The target was pyridoxamine 5'-phosphate oxidase from Actinomycetes.

Target sequence: MTVALPDVARKLIDNPTYAVLTTINEDGSPQSTVIWVKRDGDDVLFSTTRGRVKTRNMEREPRVSICGYDPAQPYSYFTVQGTVALSDDPDDLISELSFKYANEPWTADAPGTVRVVCRLTPTHVITR

Starting minibinder, 92 residues: MEIKVFADGVEIYSGVAEVDDPMIALLGRLIRESKSAKELREKLLEYLDEDNEENRNIIEAALKAYRYWRAGYNVTIYFGNLQIILEKKKSN

Computed backbone of the complex, before any changes:
């Protein structure tokens, strides 16, 4: 059962708002990392590489949470819970995110890096 | 994940830390913008808590990379699948 993103979440995600991704480790404990995000309709997109702990966590347990807020208005925030699907990256999502957040091209992938697109389909959304 | 720093192809540092995409972007910017190793260290400490071993490794790697780069070397920092490339500056 999927849900729509409320306007607060849409606005925050459409701006260069830093977000925290929480994935589930093998032992059930949470692992949180800072990510860059964008929106595709009601889905939330972010980039990772194969081999990272968060990537292995999502391959095993696709239920995740993403939380972000406006540092200038910290009571304005979103929390999106749902399931993530990993897919190939034909459009170079990391470069798009790099321009959105840092206004520069992405040059930080070492040779042999495999990029994947993470698509979070929301099942529960909290906004303020 | 392994940290490695190379200066003109020679490994000058090895360590361990997990670093993600936003952190790599920040580190690259701080290294390139800082005017001295002291300034770089001060800026890194605004973001990285020294009571954390991985953060100490990141700080040490960045500072060693900066010092070699300012001394005229081509420097590459690897954090697993991620990299920061610092091409040597031309001298007059």
């Amino acid at each position: 059962m999927t849900v729509a993103l409320p306007d607060v979440a849409r606005k925050l995600i459409d701006n260069p708002t830093y977000a925290v991704l929480t994935t589930i480790n093998e032992d059930g404990s949470p692992q949180s990392t800072v990510i860059w995000v964008k929106r595709d309709g009601d889905d939330v997109l972010f980039s990772t590489t194969r081999g990272r702990v968060k990537t292995r966590n999502m391959e095993r347990e696709p239920r995740v949470s993403i939380c972000g807020y406006d540092p200038a208005q910290p009571y304005s925030y979103f929390t999106v819970q749902g399931t993530v699907a990993l897919s190939d990256d034909p459009d170079d999502l990391i470069s798009e995110l790099s321009f959105k957040y840092a206004n520069e091209p992405w040059t930080a992938d070492a040779p042999g890096t495999v990029r994947v697109v993470c698509r979070l389909t929301p099942t529960h959304v909290i906004t303020r | 994940m392994e940290i490695k720093v190379f200066a003109d192809g020679v490994e000058i540092y090895s360590g361990v830390a997990e670093v993600d995409d936003p952190m790599i972007a920040l580190l690259g910017r701080l290294i390139r913008e800082s005017k001295s190793a002291k300034e770089l260290r001060e800026k890194l400490l605004e973001y990285l808590d020294e009571d954390n071993e991985e953060n100490r490794n990141i700080i040490e790697a960045a500072l060693k990379a900066y010092r070699y780069w300012r001394a005229g070397y081509n420097v590459t920092i690897y954090f697993g699948n991620l990299q920061i490339i610092l091409e040597k500056k031309k001298s007059n």

All structures and outcomes here were computed rather than measured, and real binding may differ.

## Candidate 1: Leu82Asp

With Leu82Asp, interaction with the target was predicted to be strongly disfavoured. Leu82, on the binder's fourth strand, had only grazed the target's Arg52, Trp106, Ala108, Asp109, Ala110 and Arg115. With aspartate there, the binder could not be placed reliably on the target, leaving no new contacts to inspect. The site may tolerate a nonpolar side chain better than a charge, which is costly to pull away from water.

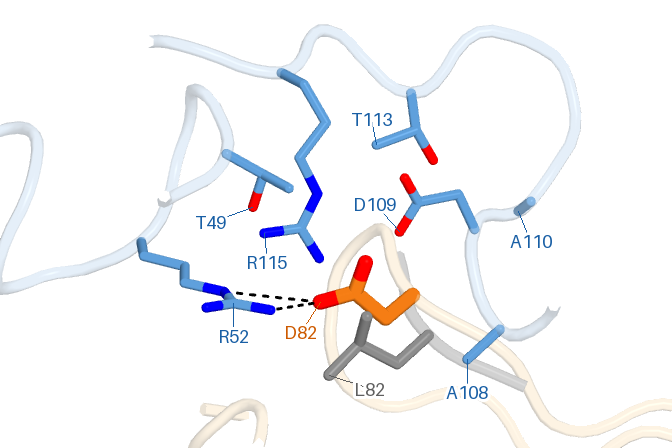
Leu82Asp, with the old side chain in gray, the new one in orange, and target residues including Arg52, Asp109 and Arg115 in blue. These views use one predicted model apiece and draw its polar contacts as dashes; a bond that most other predictions lack is treated as absent in the text.

## Candidate 2: Pro22Val and Leu82Ile

Compared with the incumbent, still the starting design, the binder carrying Pro22Val and Leu82Ile showed a large loss of predicted affinity. In the binder's first helix, valine kept proline's contacts with target Val34, Ile35 and Trp36 and added Tyr18. Ile82 settled against target Ala108 and Asp109, but the binder's Gln83 lost its hold on Asp109, and its Tyr78 left target Ala110. Isoleucine branches closer to the backbone than leucine and may have disturbed its neighbours, though either change could have been responsible.

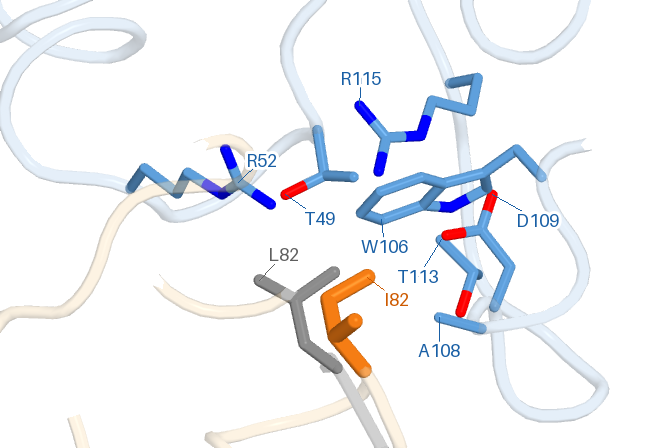
Leu82Ile among target residues including Arg52, Trp106, Ala108 and Asp109.

## Candidate 3: Leu82Arg

Leu82Arg was expected to render the binder far less potent than the incumbent. Leucine's light contacts gave way to a complex with no dependable arrangement. A long, positive side chain would plausibly sit badly near the target's Arg52 and Arg115, but since aspartate had also fared poorly, the sign of the charge was unlikely to be the whole explanation.

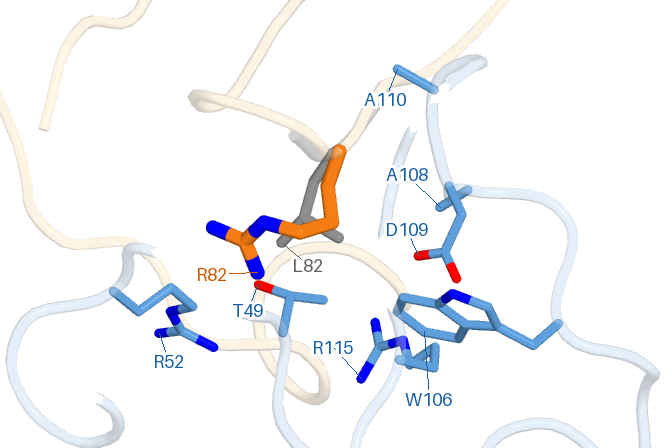
Leu82Arg with target residues including Arg52, Asp109 and Arg115.

## Candidate 4: Ile24Gln

Ile24Gln was predicted to leave the binder less able to bind. Ile24, in the first helix, had rested against the target's Trp106 and Ala108, whereas glutamine reached only Ala108. A branched hydrocarbon is a natural partner for a tryptophan ring, and losing that contact probably accounted for the drop.

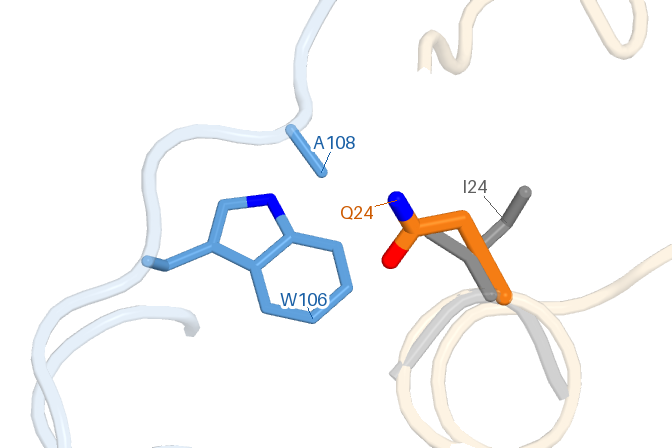
Ile24Gln beside the target's Trp106 and Ala108.

## Candidate 5: Pro22Trp and Gln83Phe

With Pro22Trp and Gln83Phe together, the modelled interaction was disfavoured. Trp22 traded target Ile35 for Tyr18 and formed a hydrogen bond to the backbone of target Val34. On the fourth strand, Phe83 kept the backbone pairing with target Ala108 and reached Pro111, but could not supply glutamine's hydrogen bond to the Asp109 backbone. Binder Leu82 gained contact with target Asp109, while binder Tyr78 lost Ala110. The added aromatic surface apparently did not repay the losses, though the two changes were not separated.

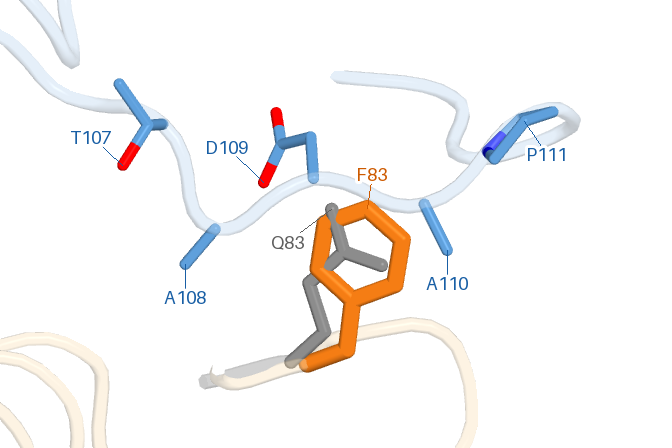
Gln83Phe along the target loop from Thr107 to Pro111.

## Candidate 6: Asn81Asp

Against the incumbent, the binder carrying Asn81Asp showed a gain in predicted affinity. Asn81, in a binder loop, had hydrogen-bonded to the backbone of target Arg50. Aspartate exchanged that for a salt bridge with target Arg52, plus a hydrogen bond and close contact with Thr49. Its backbone bonds to target Ala110 and Thr113 survived, and binder Leu82 now leaned on target Ala108.

Aspartate is nearly the same shape as asparagine, so the benefit most likely came from setting a negative charge beside an arginine without adding bulk. This candidate became the incumbent.

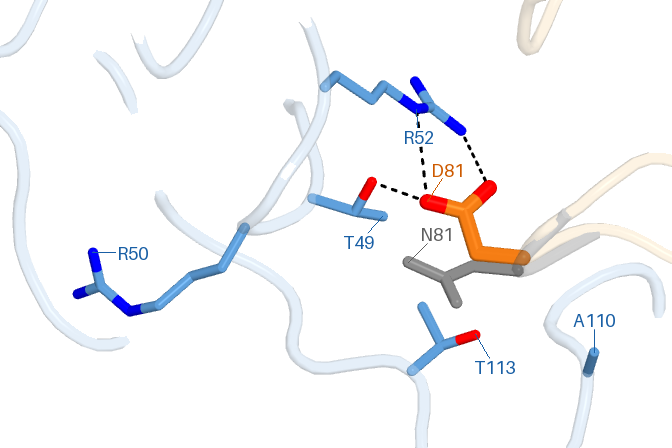
Asn81Asp with the target's Thr49, Arg50, Arg52, Ala110 and Thr113.

## Candidate 7: Asp21Gln and Gln83Leu

Asp21Gln and Gln83Leu were expected to make the binder much less potent than the new incumbent. Asp21, in the first helix, had formed salt bridges with the target's Arg52 and Arg115. Neutral glutamine gave these up, finding target Trp36 and the Ser47 backbone instead. Leu83 kept the backbone pairing with target Ala108 but lost the hydrogen bond to Asp109.

Packing also thinned at binder Pro22, Ile24 and Leu82, although binder Glu18 and Val19 picked up target Arg52. The missing charge at position 21 was a plausible cause, but Gln83Leu may have contributed.

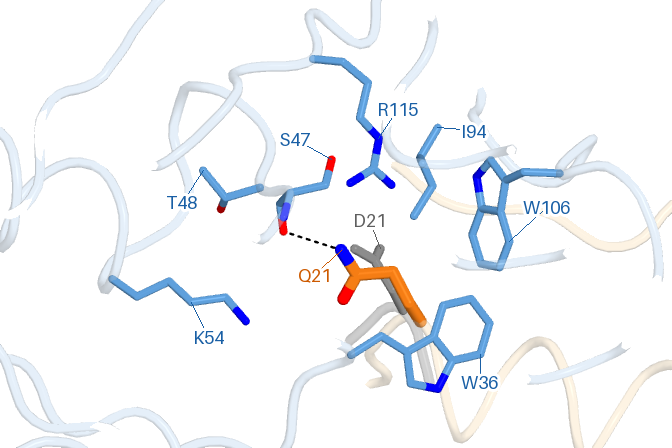
Asp21Gln among target residues including Trp36, Ser47, Ile94, Trp106 and Arg115.

## Candidate 8: Leu82Asn

Leu82Asn was computed to leave the binder far less able to bind. Where leucine had leaned on target Ala108, asparagine hydrogen-bonded to that residue's backbone and to Arg52 and Asp109. Binder Asp20 also gained a bond to the backbone of target Val34. However, binder Asp81 lost its salt bridge with Arg52, and binder Ile24 slipped off Ala108. New hydrogen bonds often just replace bonds to water, and these seemed to be worth less than the contacts that disappeared.

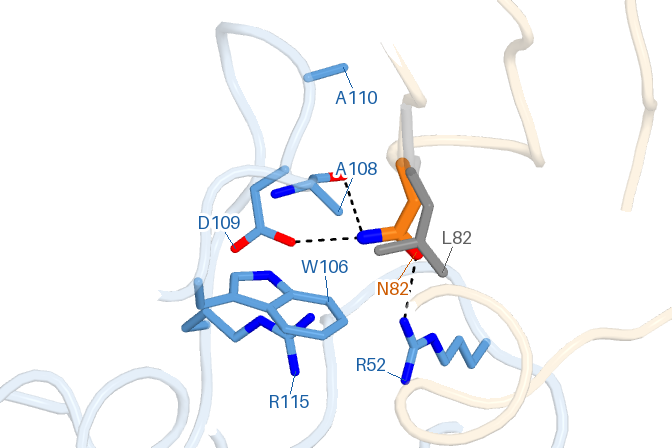
Leu82Asn with target residues including Arg52, Ala108 and Asp109.

## Candidate 9: Ala17Gly and Tyr78Phe

With Ala17Gly and Tyr78Phe, interaction with the target was predicted to be favoured. Position 17, in a binder loop, made no lasting target contact as either residue. On the third strand, Phe78 lay against target Ala110 just as tyrosine had. Elsewhere, a salt bridge between binder Asp20 and target Lys54 was lost, so the contacts did not explain the gain. Both changes joined Asn81Asp in the incumbent.

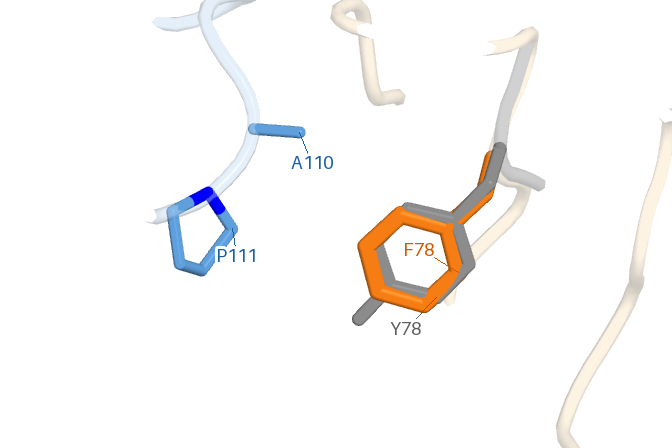
Tyr78Phe next to the target's Ala110 and Pro111.

## Candidate 10: Phe78Tyr

The binder carrying the reversal Phe78Tyr showed essentially no change in predicted affinity from the incumbent. Either ring met target Ala110, so the hydroxyl appeared to matter little. This hinted that Ala17Gly had contributed to the preceding gain, perhaps through glycine's greater backbone freedom. The incumbent kept Phe78.

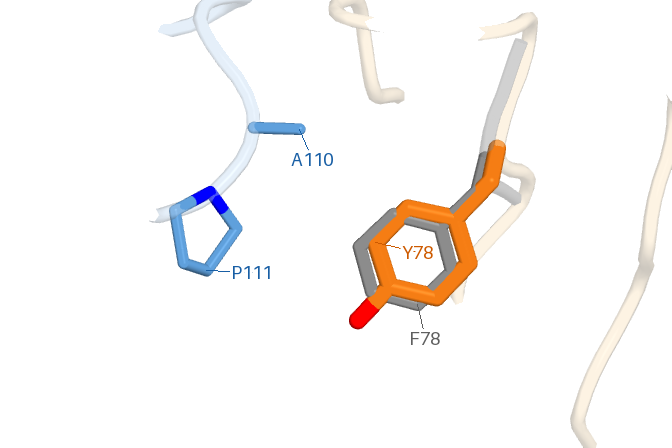
Phe78Tyr next to the target's Ala110 and Pro111.

## Candidate 11: Asp21Glu and Phe78Tyr

Asp21Glu with Phe78Tyr was expected to leave the binder about as potent as the incumbent. Glutamate preserved the salt bridges to target Arg52 and Arg115 and the contacts with Ile94 and Trp106, and its longer chain also lay against Arg115. Binder Pro22 reached target Tyr18, and binder Tyr78 stayed on Ala110. Position 21 seemed to accept extra length when the charge remained. Neither change was kept.

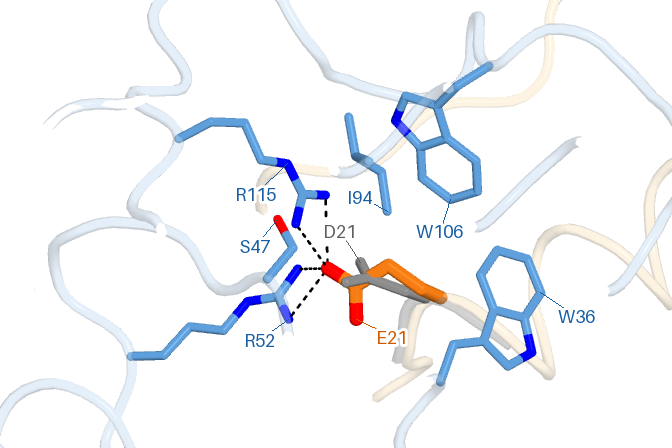
Asp21Glu with target residues including Arg52, Ile94, Trp106 and Arg115.

## Candidate 12: Asp21Glu and Asp49Asn

Asp21Glu and Asp49Asn were predicted to leave the binder roughly as able to bind as before. Glu21 again paired with target Arg52 and Arg115, this time without contacting Ile94. Binder position 49, in a loop, had no persistent target contact before or after. Binder Pro22 gained target Tyr18, while binder Asp81 lost its packing against Thr113. The result again suggested that either acid suited position 21, and the incumbent stood.

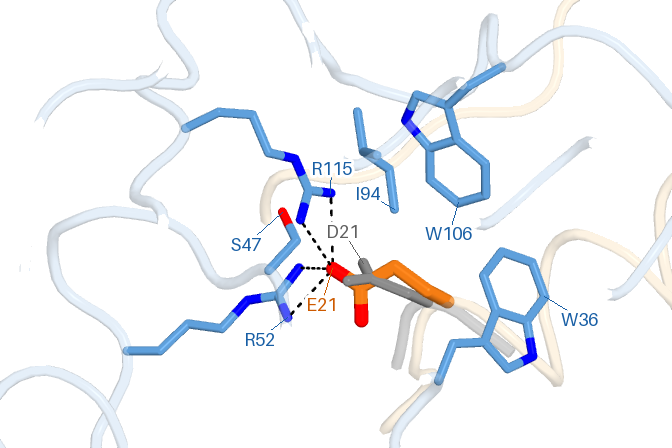
Asp21Glu among target residues including Trp36, Arg52, Trp106 and Arg115.

## Candidate 13: Glu42Lys and Leu82Ser

With Glu42Lys and Leu82Ser, the computed interaction was disfavoured. Position 42, in the binder's second helix, did not consistently engage the target in either form. Ser82 replaced leucine's glancing contacts with a hydrogen bond to target Arg52, and binder Pro22 reached target Tyr18. However, binder Ile24 and Asp81 lost their packing against target Ala108 and Thr113, respectively. Serine was the likelier cause because it sat at the interface, though it was not tested alone.

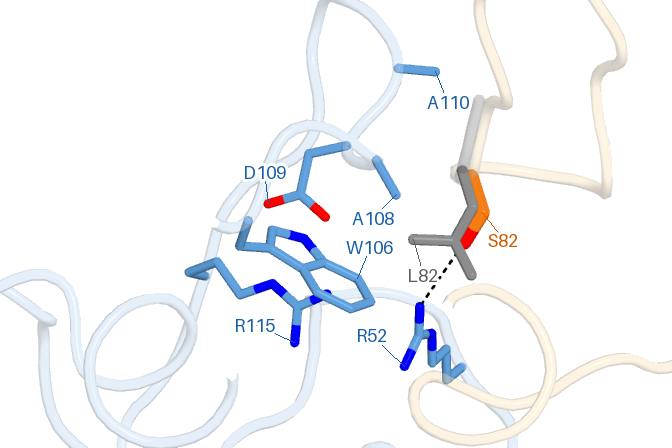
Leu82Ser with target residues including Arg52, Trp106 and Ala108.

## Candidate 14: Leu82Arg and Gln83Leu

Relative to the incumbent, the binder carrying Leu82Arg and Gln83Leu showed a large loss of modelled affinity. Arg82 pressed against target Ala108 and Arg52, bringing like charges together, and Leu83 lost glutamine's contacts with target Asp109. Binder Asp21, Ile24 and Asp81 each shed some packing, although Asp20 and Pro22 gained contacts. Repulsion probably played a part, and Leu82Arg alone had already been very damaging in the starting design. The share owed to Gln83Leu remained unclear.

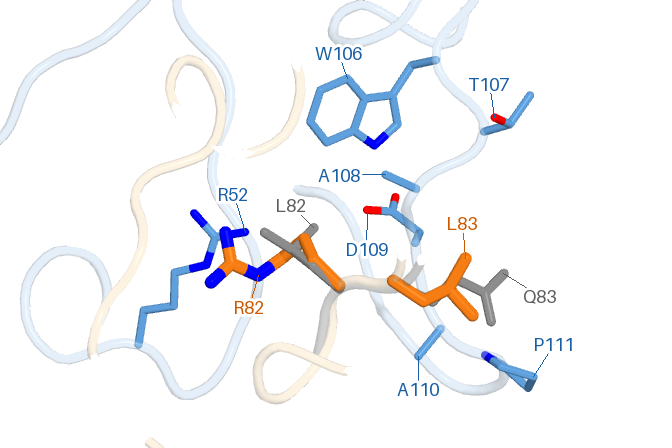
Leu82Arg and Gln83Leu with the target's Arg52 and its loop from Trp106 to Pro111.

## Candidate 15: Ala25Val and Leu82Phe

Ala25Val and Leu82Phe were expected to render the binder far less potent than the incumbent. In the first helix, Val25 kept alanine's contact with target Trp36 and added Trp106. Phe82 sat firmly against target Arg52, Trp106 and Ala108, which leucine had only brushed. Meanwhile, binder Asp21 lost its salt bridge with Arg52. Extra bulk from either change may have crowded that arginine, trading a valuable charge pair for more packing.

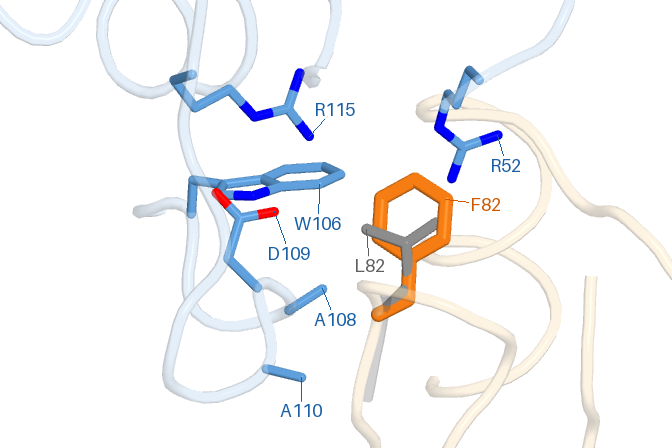
Leu82Phe among target residues including Arg52, Trp106 and Ala108.

## Candidate 16: Lys64Glu and Leu82Ser

Lys64Glu and Leu82Ser were predicted to leave the binder less able to bind. Neither residue at position 64, in the binder's third helix, held a stable target contact. Ser82 only skimmed target Arg52, Ala108 and Ala110, covering less ground than leucine. Binder Asp81 again lost packing against target Thr113, while binder Pro22 gained Tyr18. A similar decline alongside a different partner change strengthened the case against serine, and the incumbent stayed.

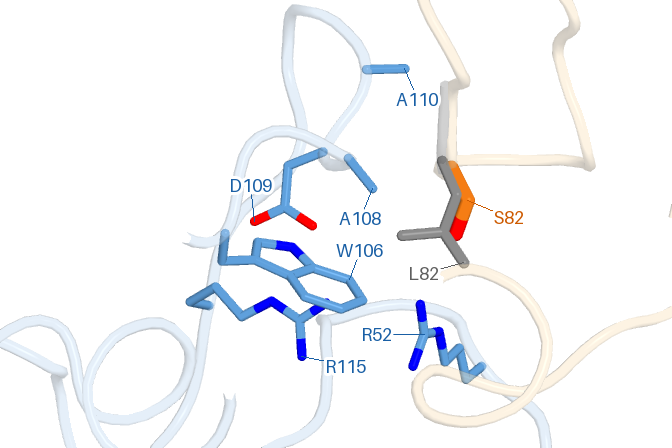
Leu82Ser with target residues including Arg52, Ala108 and Ala110.

## What this target wants from a binder

The best design was candidate 9, carrying Ala17Gly, Tyr78Phe and Asn81Asp, and it was predicted to bind far better than the start.

Final sequence: MEIKVFADGVEIYSGVGEVDDPMIALLGRLIRESKSAKELREKLLEYLDEDNEENRNIIEAALKAYRYWRAGYNVTIFFGDLQIILEKKKSN

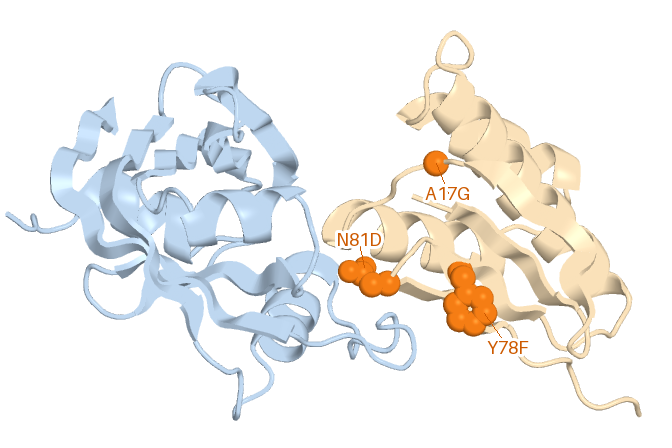
The whole final complex, with the target in pale blue, the binder in pale orange, and the side chains that differ from the start as orange spheres.

The predictions favoured acidic side chains facing the target's arginines. At binder position 21, aspartate or glutamate paired with Arg52 and Arg115. At binder position 81, aspartate engaged Arg52 and Thr49, and this was the only gain traced to a change made alone.

The favoured design also kept compact nonpolar residues along its first helix: Pro22 against target Val34, Ile35 and Trp36, Ile24 against Trp106 and Ala108, and Ala25 against Trp36. In the final model, the binder's unchanged Arg29 added a salt bridge to target Glu104 and a hydrogen bond to the Ala102 backbone. Binder Gln83 held the target loop through the backbones of Ala108 and Asp109, and either phenylalanine or tyrosine at binder position 78 covered Ala110. Binder Gly17 may have helped indirectly.

At binder position 82, the predictions favoured leucine despite its light contacts. Every candidate that put a charged, polar, bulkier or differently branched residue there fared worse, though some carried a second change. The predictions also argued against a polar replacement for Ile24 and, less directly, against neutralising Asp21 or removing Gln83's side-chain hydrogen bond. Above all, they discouraged adding contacts at the expense of the salt bridges to the target's Arg52.